A glutamine on one strand of the target, a DUF4249 family protein, is touched by two phenylalanines from different loops of the starting nanobody. It belongs to a site that combines largely hydrophobic strand surfaces with an adjoining loop. All structures and outcomes described here are computed predictions, and none has been tested by experiment.

Target sequence: MNADLKRIVFILSVTTLMISCREEIIEPGNLIGKINEPVQLRENNSYMFLLNAENLTMDMSVPLYLNSIRTRFSIKLIGYESGYTSVAVQDNHDMEKFSYFINREISYYTELLDGYVPATIKIRTNEFTGQIQIEFRKTL

Starting nanobody sequence: QVQLVESGGGLVRTGGSLRLSCAASGSSSFGFVFKWYRQAPGLQREWIATIYPNGRTDYASSVEGRFTGSRENEETVYLYLNNLEPEDTAVYYCEVRDLFSGESYWGQGTQVTVSS

The two are predicted to dock like this:
Amino acid sequence: MNADLKRIVFILSVTTLMISCREEIIEPGNLIGKINEPVQLRENNSYMFLLNAENLTMDMSVPLYLNSIRTRFSIKLIGYESGYTSVAVQDNHDMEKFSYFINREISYYTELLDGYVPATIKIRTNEFTGQIQIEFRKTL
Amino acid sequence: QVQLVESGGGLVRTGGSLRLSCAASGSSSFGFVFKWYRQAPGLQREWIATIYPNGRTDYASSVEGRFTGSRENEETVYLYLNNLEPEDTAVYYCEVRDLFSGESYWGQGTQVTVSS
Repeated sequence: MNADLKRIVFILSVTTLMISCREEIIEPGNLIGKINEPVQLRENNSYMFLLNAENLTMDMSVPLYLNSIRTRFSIKLIGYESGYTSVAVQDNHDMEKFSYFINREISYYTELLDGYVPATIKIRTNEFTGQIQIEFRKTL
Repeated sequence: QVQLVESGGGLVRTGGSLRLSCAASGSSSFGFVFKWYRQAPGLQREWIATIYPNGRTDYASSVEGRFTGSRENEETVYLYLNNLEPEDTAVYYCEVRDLFSGESYWGQGTQVTVSS
């Protein structure tokens, strides 16, 4: 660590810090699904959306960053009480290729998205209460 | 409500390997976030790894490259300890956190001892 960097680290340590103590144990940031705060998890060729909703109305458009033409799409819903959620999937030319509408309790739903790369997911809720997981995963 | 069963600790020689497991039983809407910690005698508890519901795993720099976390299913994770050194000797703990409630549960720990 050069002199200027040592000075910056020292000052931060005195005021707030812990950046120079970056060598200490550093836990990942909070990734808890607070009510009405969606959690997004990405891993090699997968995307997972998790939401614990209570009377939520929202509209999201999210890039998926997938690179496969064979993708398993799934929805898990627990504790549906009210409202709706709609999900639309677009390819890399903004063409809607798939949609699913949720306004009741459902069984675990799964679908093979074949022949295109899912590029964008649009998730809309309207006064929705329930816990939902949406996943895209490359199929072997 | 969540019960944790940790296992896989033991005595191993330097350079050896162990597999720790943590199984959470009990009701959960979705998967759990699993965290691994260790505590050597006289030291603070050290975070080692976090295993997310989708299988993504984050590691502390002290163990990255030697330890590998994996997720078998929504309730069970493993921690593979490779190239063990005497300084890895500690009690290894699993914490499980319910993703939505934020409730946290701890195991009793499993002893790992690395002999020279």

Residues are numbered sequentially along each chain, not by an antibody scheme. Substitutions are always in the binder, and each mutant is made from and compared with the best design so far, called the reference.

## Mutant 1: F30Y and D58N

Together, F30Y in CDR1 and D58N in CDR2 are expected to reduce affinity sharply. In the reference, Phe30 lies against target Lys76, Ile78, Gln131, Ile132 and Gln133, while Asp58 has no lasting contact. The mutant cannot be placed reliably on the target. An added hydroxyl may be hard to bury at position 30, but neither substitution is tested alone.

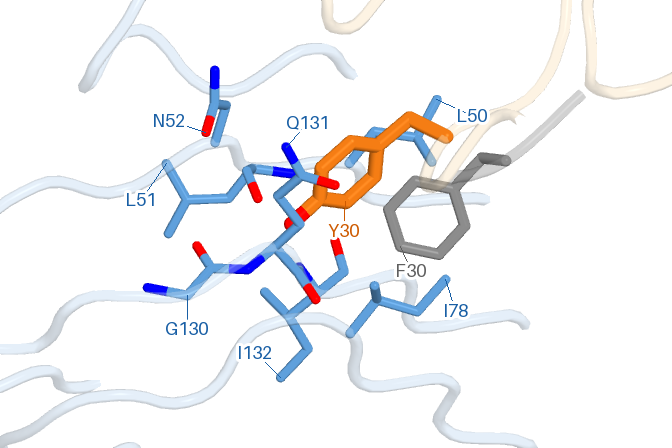
F30Y overlaid on the reference pose near target Ile78, Gln131 and Ile132, with the old side chain gray, the new one orange and target residues blue. Throughout, dashed lines are the polar contacts of just the one model drawn; the text counts only contacts that most of the models share.

## Mutant 2: S29K

With S29K in CDR1, the modelled interaction gets much weaker. Ser29 only grazes target Lys76 and Ile78, and with lysine no dependable complex emerges. A long side chain may not suit this part of the loop.

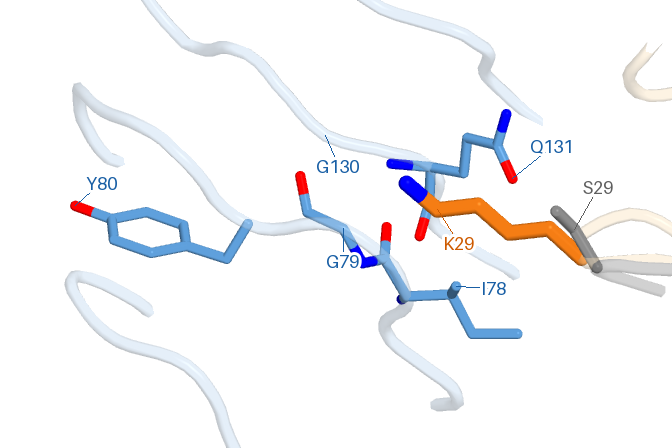
S29K overlaid on the reference pose near target Ile78, Gly79 and Gln131.

## Mutant 3: S28N

S28N in CDR1 is expected to enhance affinity greatly, and this mutant becomes the reference. Ser28 has no stable partner, whereas Asn28 brushes target Ile78 and Gln131. Nearby, binder Phe30 gains contact with target Leu77 and a backbone hydrogen bond to Gln131, although binder Phe100 leaves that glutamine. Asparagine may therefore act mostly indirectly, by seating CDR1 more closely against the strands.

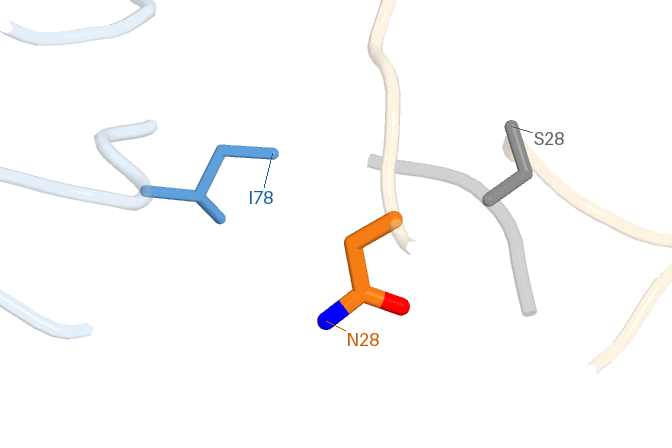
S28N beside target Ile78.

## Mutant 4: Y52F and F100Y

Combining Y52F in CDR2 with F100Y in CDR3 makes the modelled interaction far weaker. In the reference, Tyr52 rests on target Pro28 and hydrogen-bonds to the Gly29 backbone; Phe52 meets Leu31 and Leu41 instead. Phe100 covers target Leu50, Leu51 and Asn52, which Tyr100 exchanges for Gln131. The binder shifts, bringing its Pro53 onto target Met48, while its Phe30 loses Leu77, Ile132 and the bond to Gln131. Either substitution could cause this displacement.

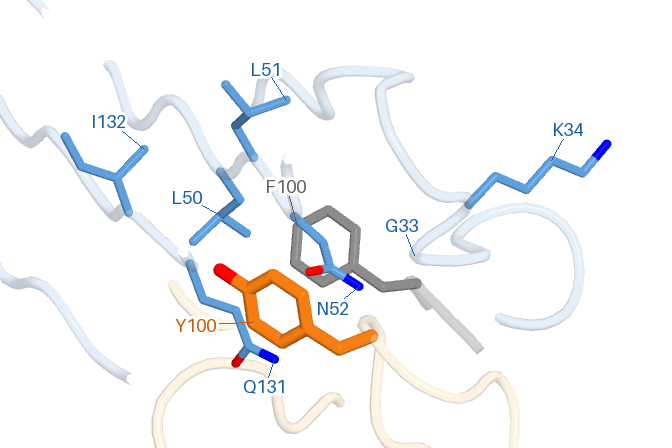
F100Y with target Leu50, Leu51, Asn52 and Gln131.

## Mutant 5: S29M

A large reduction in affinity is expected from S29M in CDR1. Ser29 lightly touches target Ile78 and Gln131, but methionine finds no consistent partner. Binder Phe30 loses target Leu77 and its bond to Gln131, though binder Phe100 gains target Gly33. Since lysine also fares poorly here, the likely problem is size, which may disturb the loop that presents Phe30.

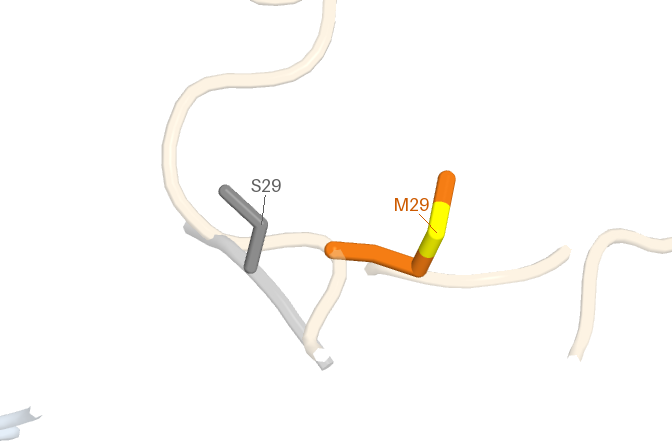
S29M, with the reference binder overlaid on the new pose and no target residue near enough to draw.

## Mutant 6: Y52F and D58L

The CDR2 pair Y52F and D58L leaves predicted affinity about the same and is not kept. Lacking the hydroxyl, Phe52 loses the bond to target Gly29 and only skims Pro28, while Leu58 gives up the aspartate's faint contact with that proline. These contacts appear dispensable, which points to F100Y as the likelier cause of the loss in mutant 4.

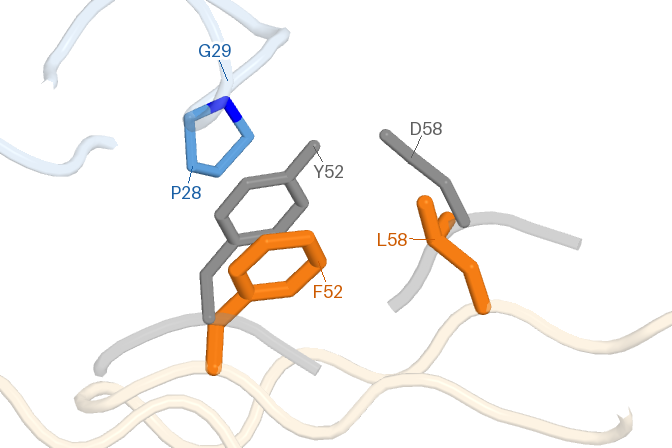
Y52F and D58L near target Pro28 and Gly29.

## Mutant 7: T50I

T50I in CDR2 makes little difference to the modelled interaction, so the reference stands. Thr50 has no persistent contact, whereas isoleucine reaches target Pro28. An extra nonpolar contact with this proline seems to be worth little.

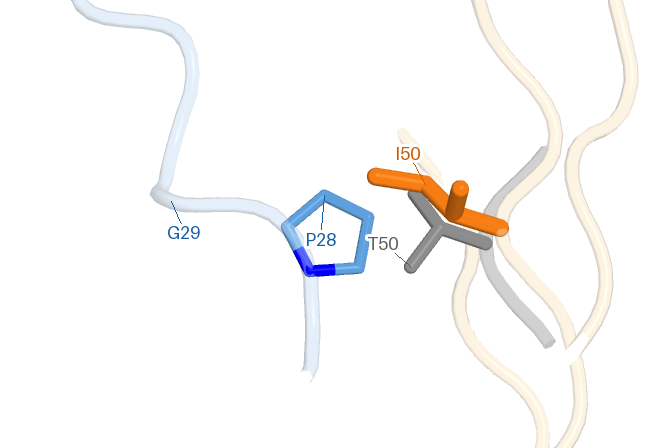
T50I near target Pro28 and Gly29.

## Mutant 8: F100D

F100D in CDR3 is expected to reduce affinity severely. The ring that lies on target Leu50, Leu51 and Asn52 is removed, and the binder's placement becomes uncertain. Aspartate is short and costly to strip of water, so it is probably a poor partner for this largely nonpolar patch.

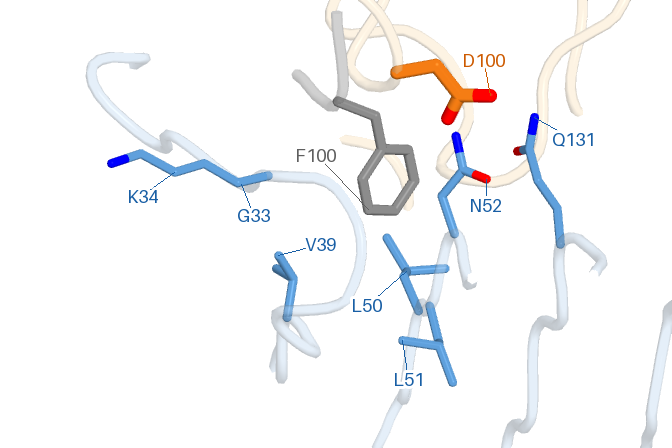
F100D overlaid on the reference pose near target Leu50, Leu51 and Asn52.

## Mutant 9: R56H and D58T

Predicted affinity holds steady with R56H and D58T in CDR2, and neither is carried forward. His56 keeps the arginine's contact with target Glu43 and adds a hydrogen bond to it. Thr58, like the aspartate, only grazes target Pro28. The new bond may do little more than replace one with water.

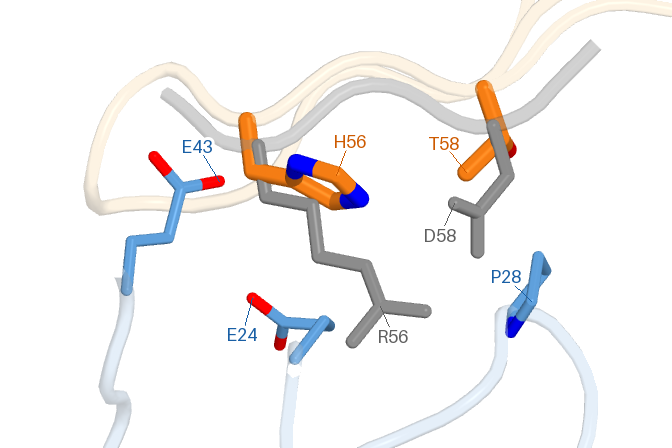
R56H and D58T with target Glu24, Pro28 and Glu43.

## Mutant 10: Y52M

After Y52M in CDR2, the modelled interaction is essentially unchanged, and the reference is retained. Methionine loses the tyrosine's contacts with target Pro28 and Gly29 and forms no stable replacement. An aromatic ring thus appears unnecessary here.

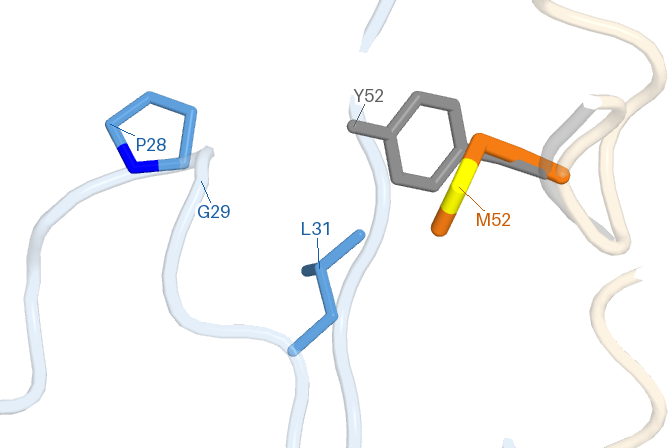
Y52M near target Pro28, Gly29 and Leu31.

## Mutant 11: L99Q

The modelled interaction gets weaker with L99Q in CDR3. Leu99 sits against target Gly33, and their backbones share a hydrogen bond. Gln99 loses both interactions and touches target Leu31, while binder Phe100 regains target Gln131. A polar amide may settle poorly in these nonpolar surroundings and draw the backbone out of position.

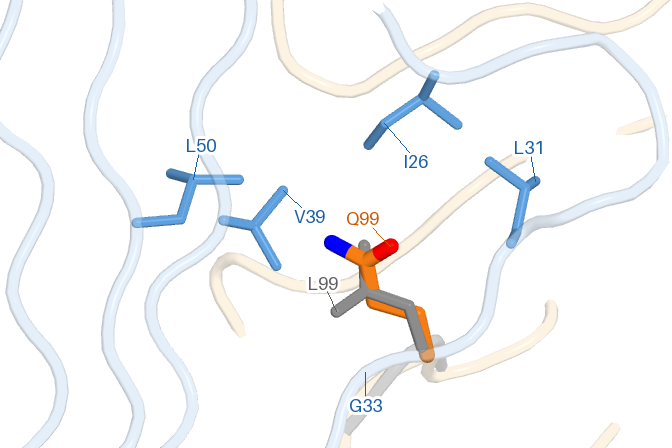
L99Q among target Leu31, Gly33, Val39 and Leu50.

## Mutant 12: Y52I and L99I

Y52I in CDR2 and L99I in CDR3 are together expected to enhance affinity, and both join S28N in the new reference. Ile52 trades the tyrosine's contacts with target Pro28 and Gly29 for Leu41. Ile99 preserves the backbone bond to target Gly33, but now nestles against Leu31 and Val39. Binder Asn54 gains a hydrogen bond to target Glu43 and loses its backbone bond to Arg137. A better hydrophobic fit is a plausible reason, though the gain cannot be assigned to either isoleucine alone.

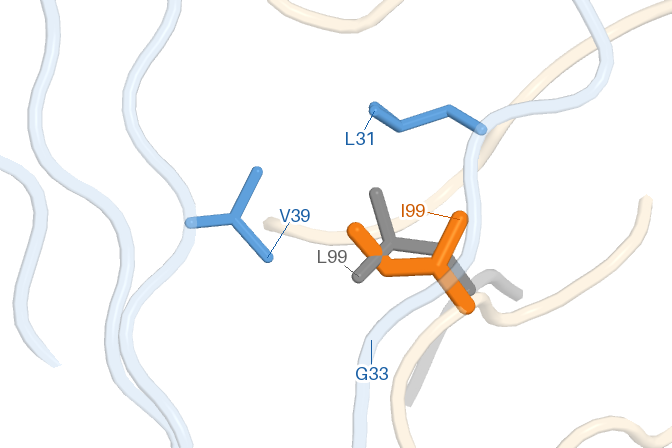
L99I with target Leu31, Gly33 and Val39.

## Mutant 13: V33Y and P53I

With V33Y in CDR1 and P53I in CDR2, predicted affinity falls steeply. Val33 contacts target Leu31, and Pro53 fits among target Leu31, Leu41 and Leu50; the mutant has no trustworthy bound arrangement. Larger side chains may crowd these leucines, or losing proline may loosen CDR2.

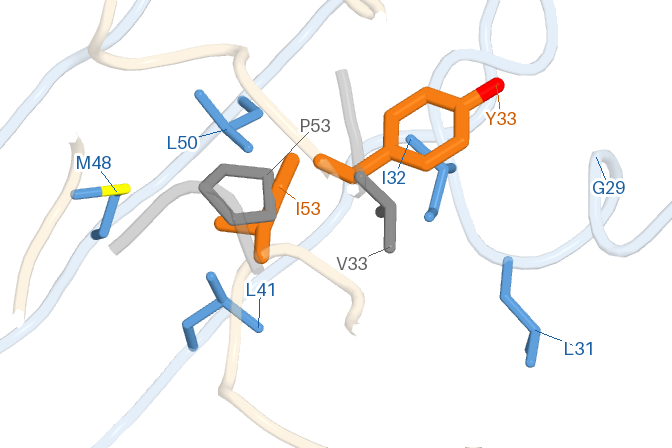
V33Y and P53I overlaid on the reference pose near target Leu31, Leu41 and Leu50.

## Mutant 14: G31A

G31A in CDR1 is expected to leave affinity much as it is, and is not adopted. Neither glycine nor alanine holds a target contact. Binder Phe30 gains target Leu50 but loses Leu77 and the bond to Gln131, which binder Phe100 now touches. Binder Asn54 switches its hydrogen bonding from target Glu43 back to Arg137. These exchanges may roughly cancel.

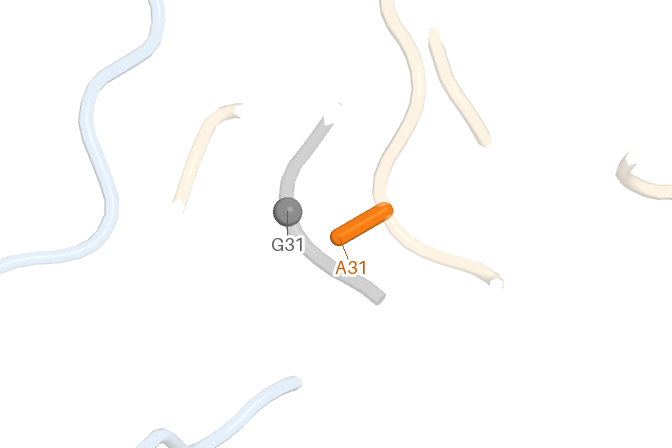
G31A, with no target residue near enough to draw.

## Mutant 15: R97N and F100D

The CDR3 pair R97N and F100D greatly weakens the modelled interaction. In the reference, Arg97 hydrogen-bonds to the backbone of target Leu31, and Phe100 contacts target Lys34, Leu50, Leu51 and Asn52. No reliable complex is obtained for the mutant. Because F100D alone is already very damaging, the effect of R97N remains unknown.

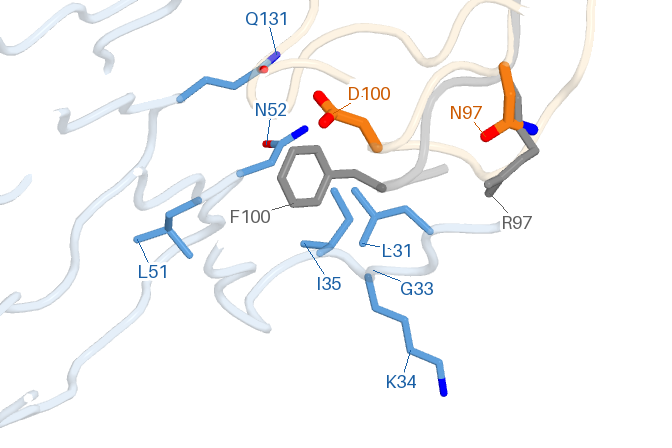
R97N and F100D overlaid on the reference pose near target Leu31, Lys34, Leu51 and Asn52.

## What the predictions favor

The best design is mutant 12, carrying S28N, Y52I and L99I. Its interface is predicted with confidence, and its modelled interaction is much stronger than that of the starting nanobody.

Final sequence: QVQLVESGGGLVRTGGSLRLSCAASGSNSFGFVFKWYRQAPGLQREWIATIIPNGRTDYASSVEGRFTGSRENEETVYLYLNNLEPEDTAVYYCEVRDIFSGESYWGQGTQVTVSS

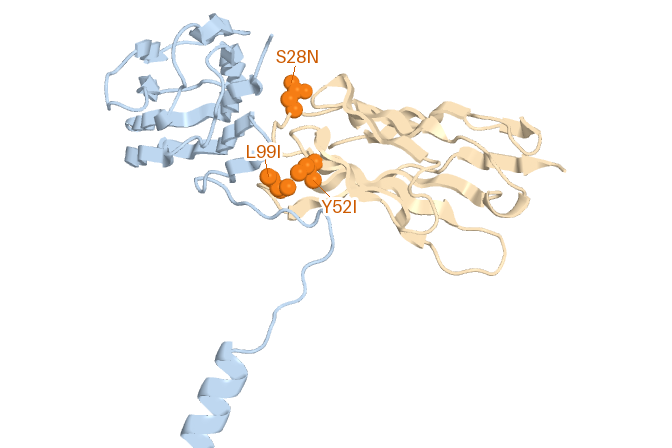
The final complex, with the target pale blue, the binder pale orange and the side chains changed by S28N, Y52I and L99I as orange spheres.

The predictions favor two phenylalanine anchors on the binder: Phe30 on the target strands around Ile78 and Gln131, and Phe100 on target Leu50, Leu51 and Asn52. Asparagine at binder position 28 and a small residue at 29 appear to support the first. Beside the second, position 99 suits an aliphatic side chain that preserves the backbone bond to target Gly33. In the best design, binder Val33, Ile52, Pro53 and Ile99 cover the hydrophobic patch formed by target Leu31, Val39, Leu41 and Leu50. A salt bridge from framework Glu74 to target Lys76 is also present, but untested.

Binder positions 31, 50, 52, 56 and 58 tolerate some change, and added contacts with target Pro28 or Glu43 need not raise predicted affinity. The predictions argue against long side chains at 29, glutamine at 99 and aspartate at 100. Tyrosine at 30 or 100 and extra bulk at 33 and 53 are also disfavored, although that evidence comes only from paired substitutions.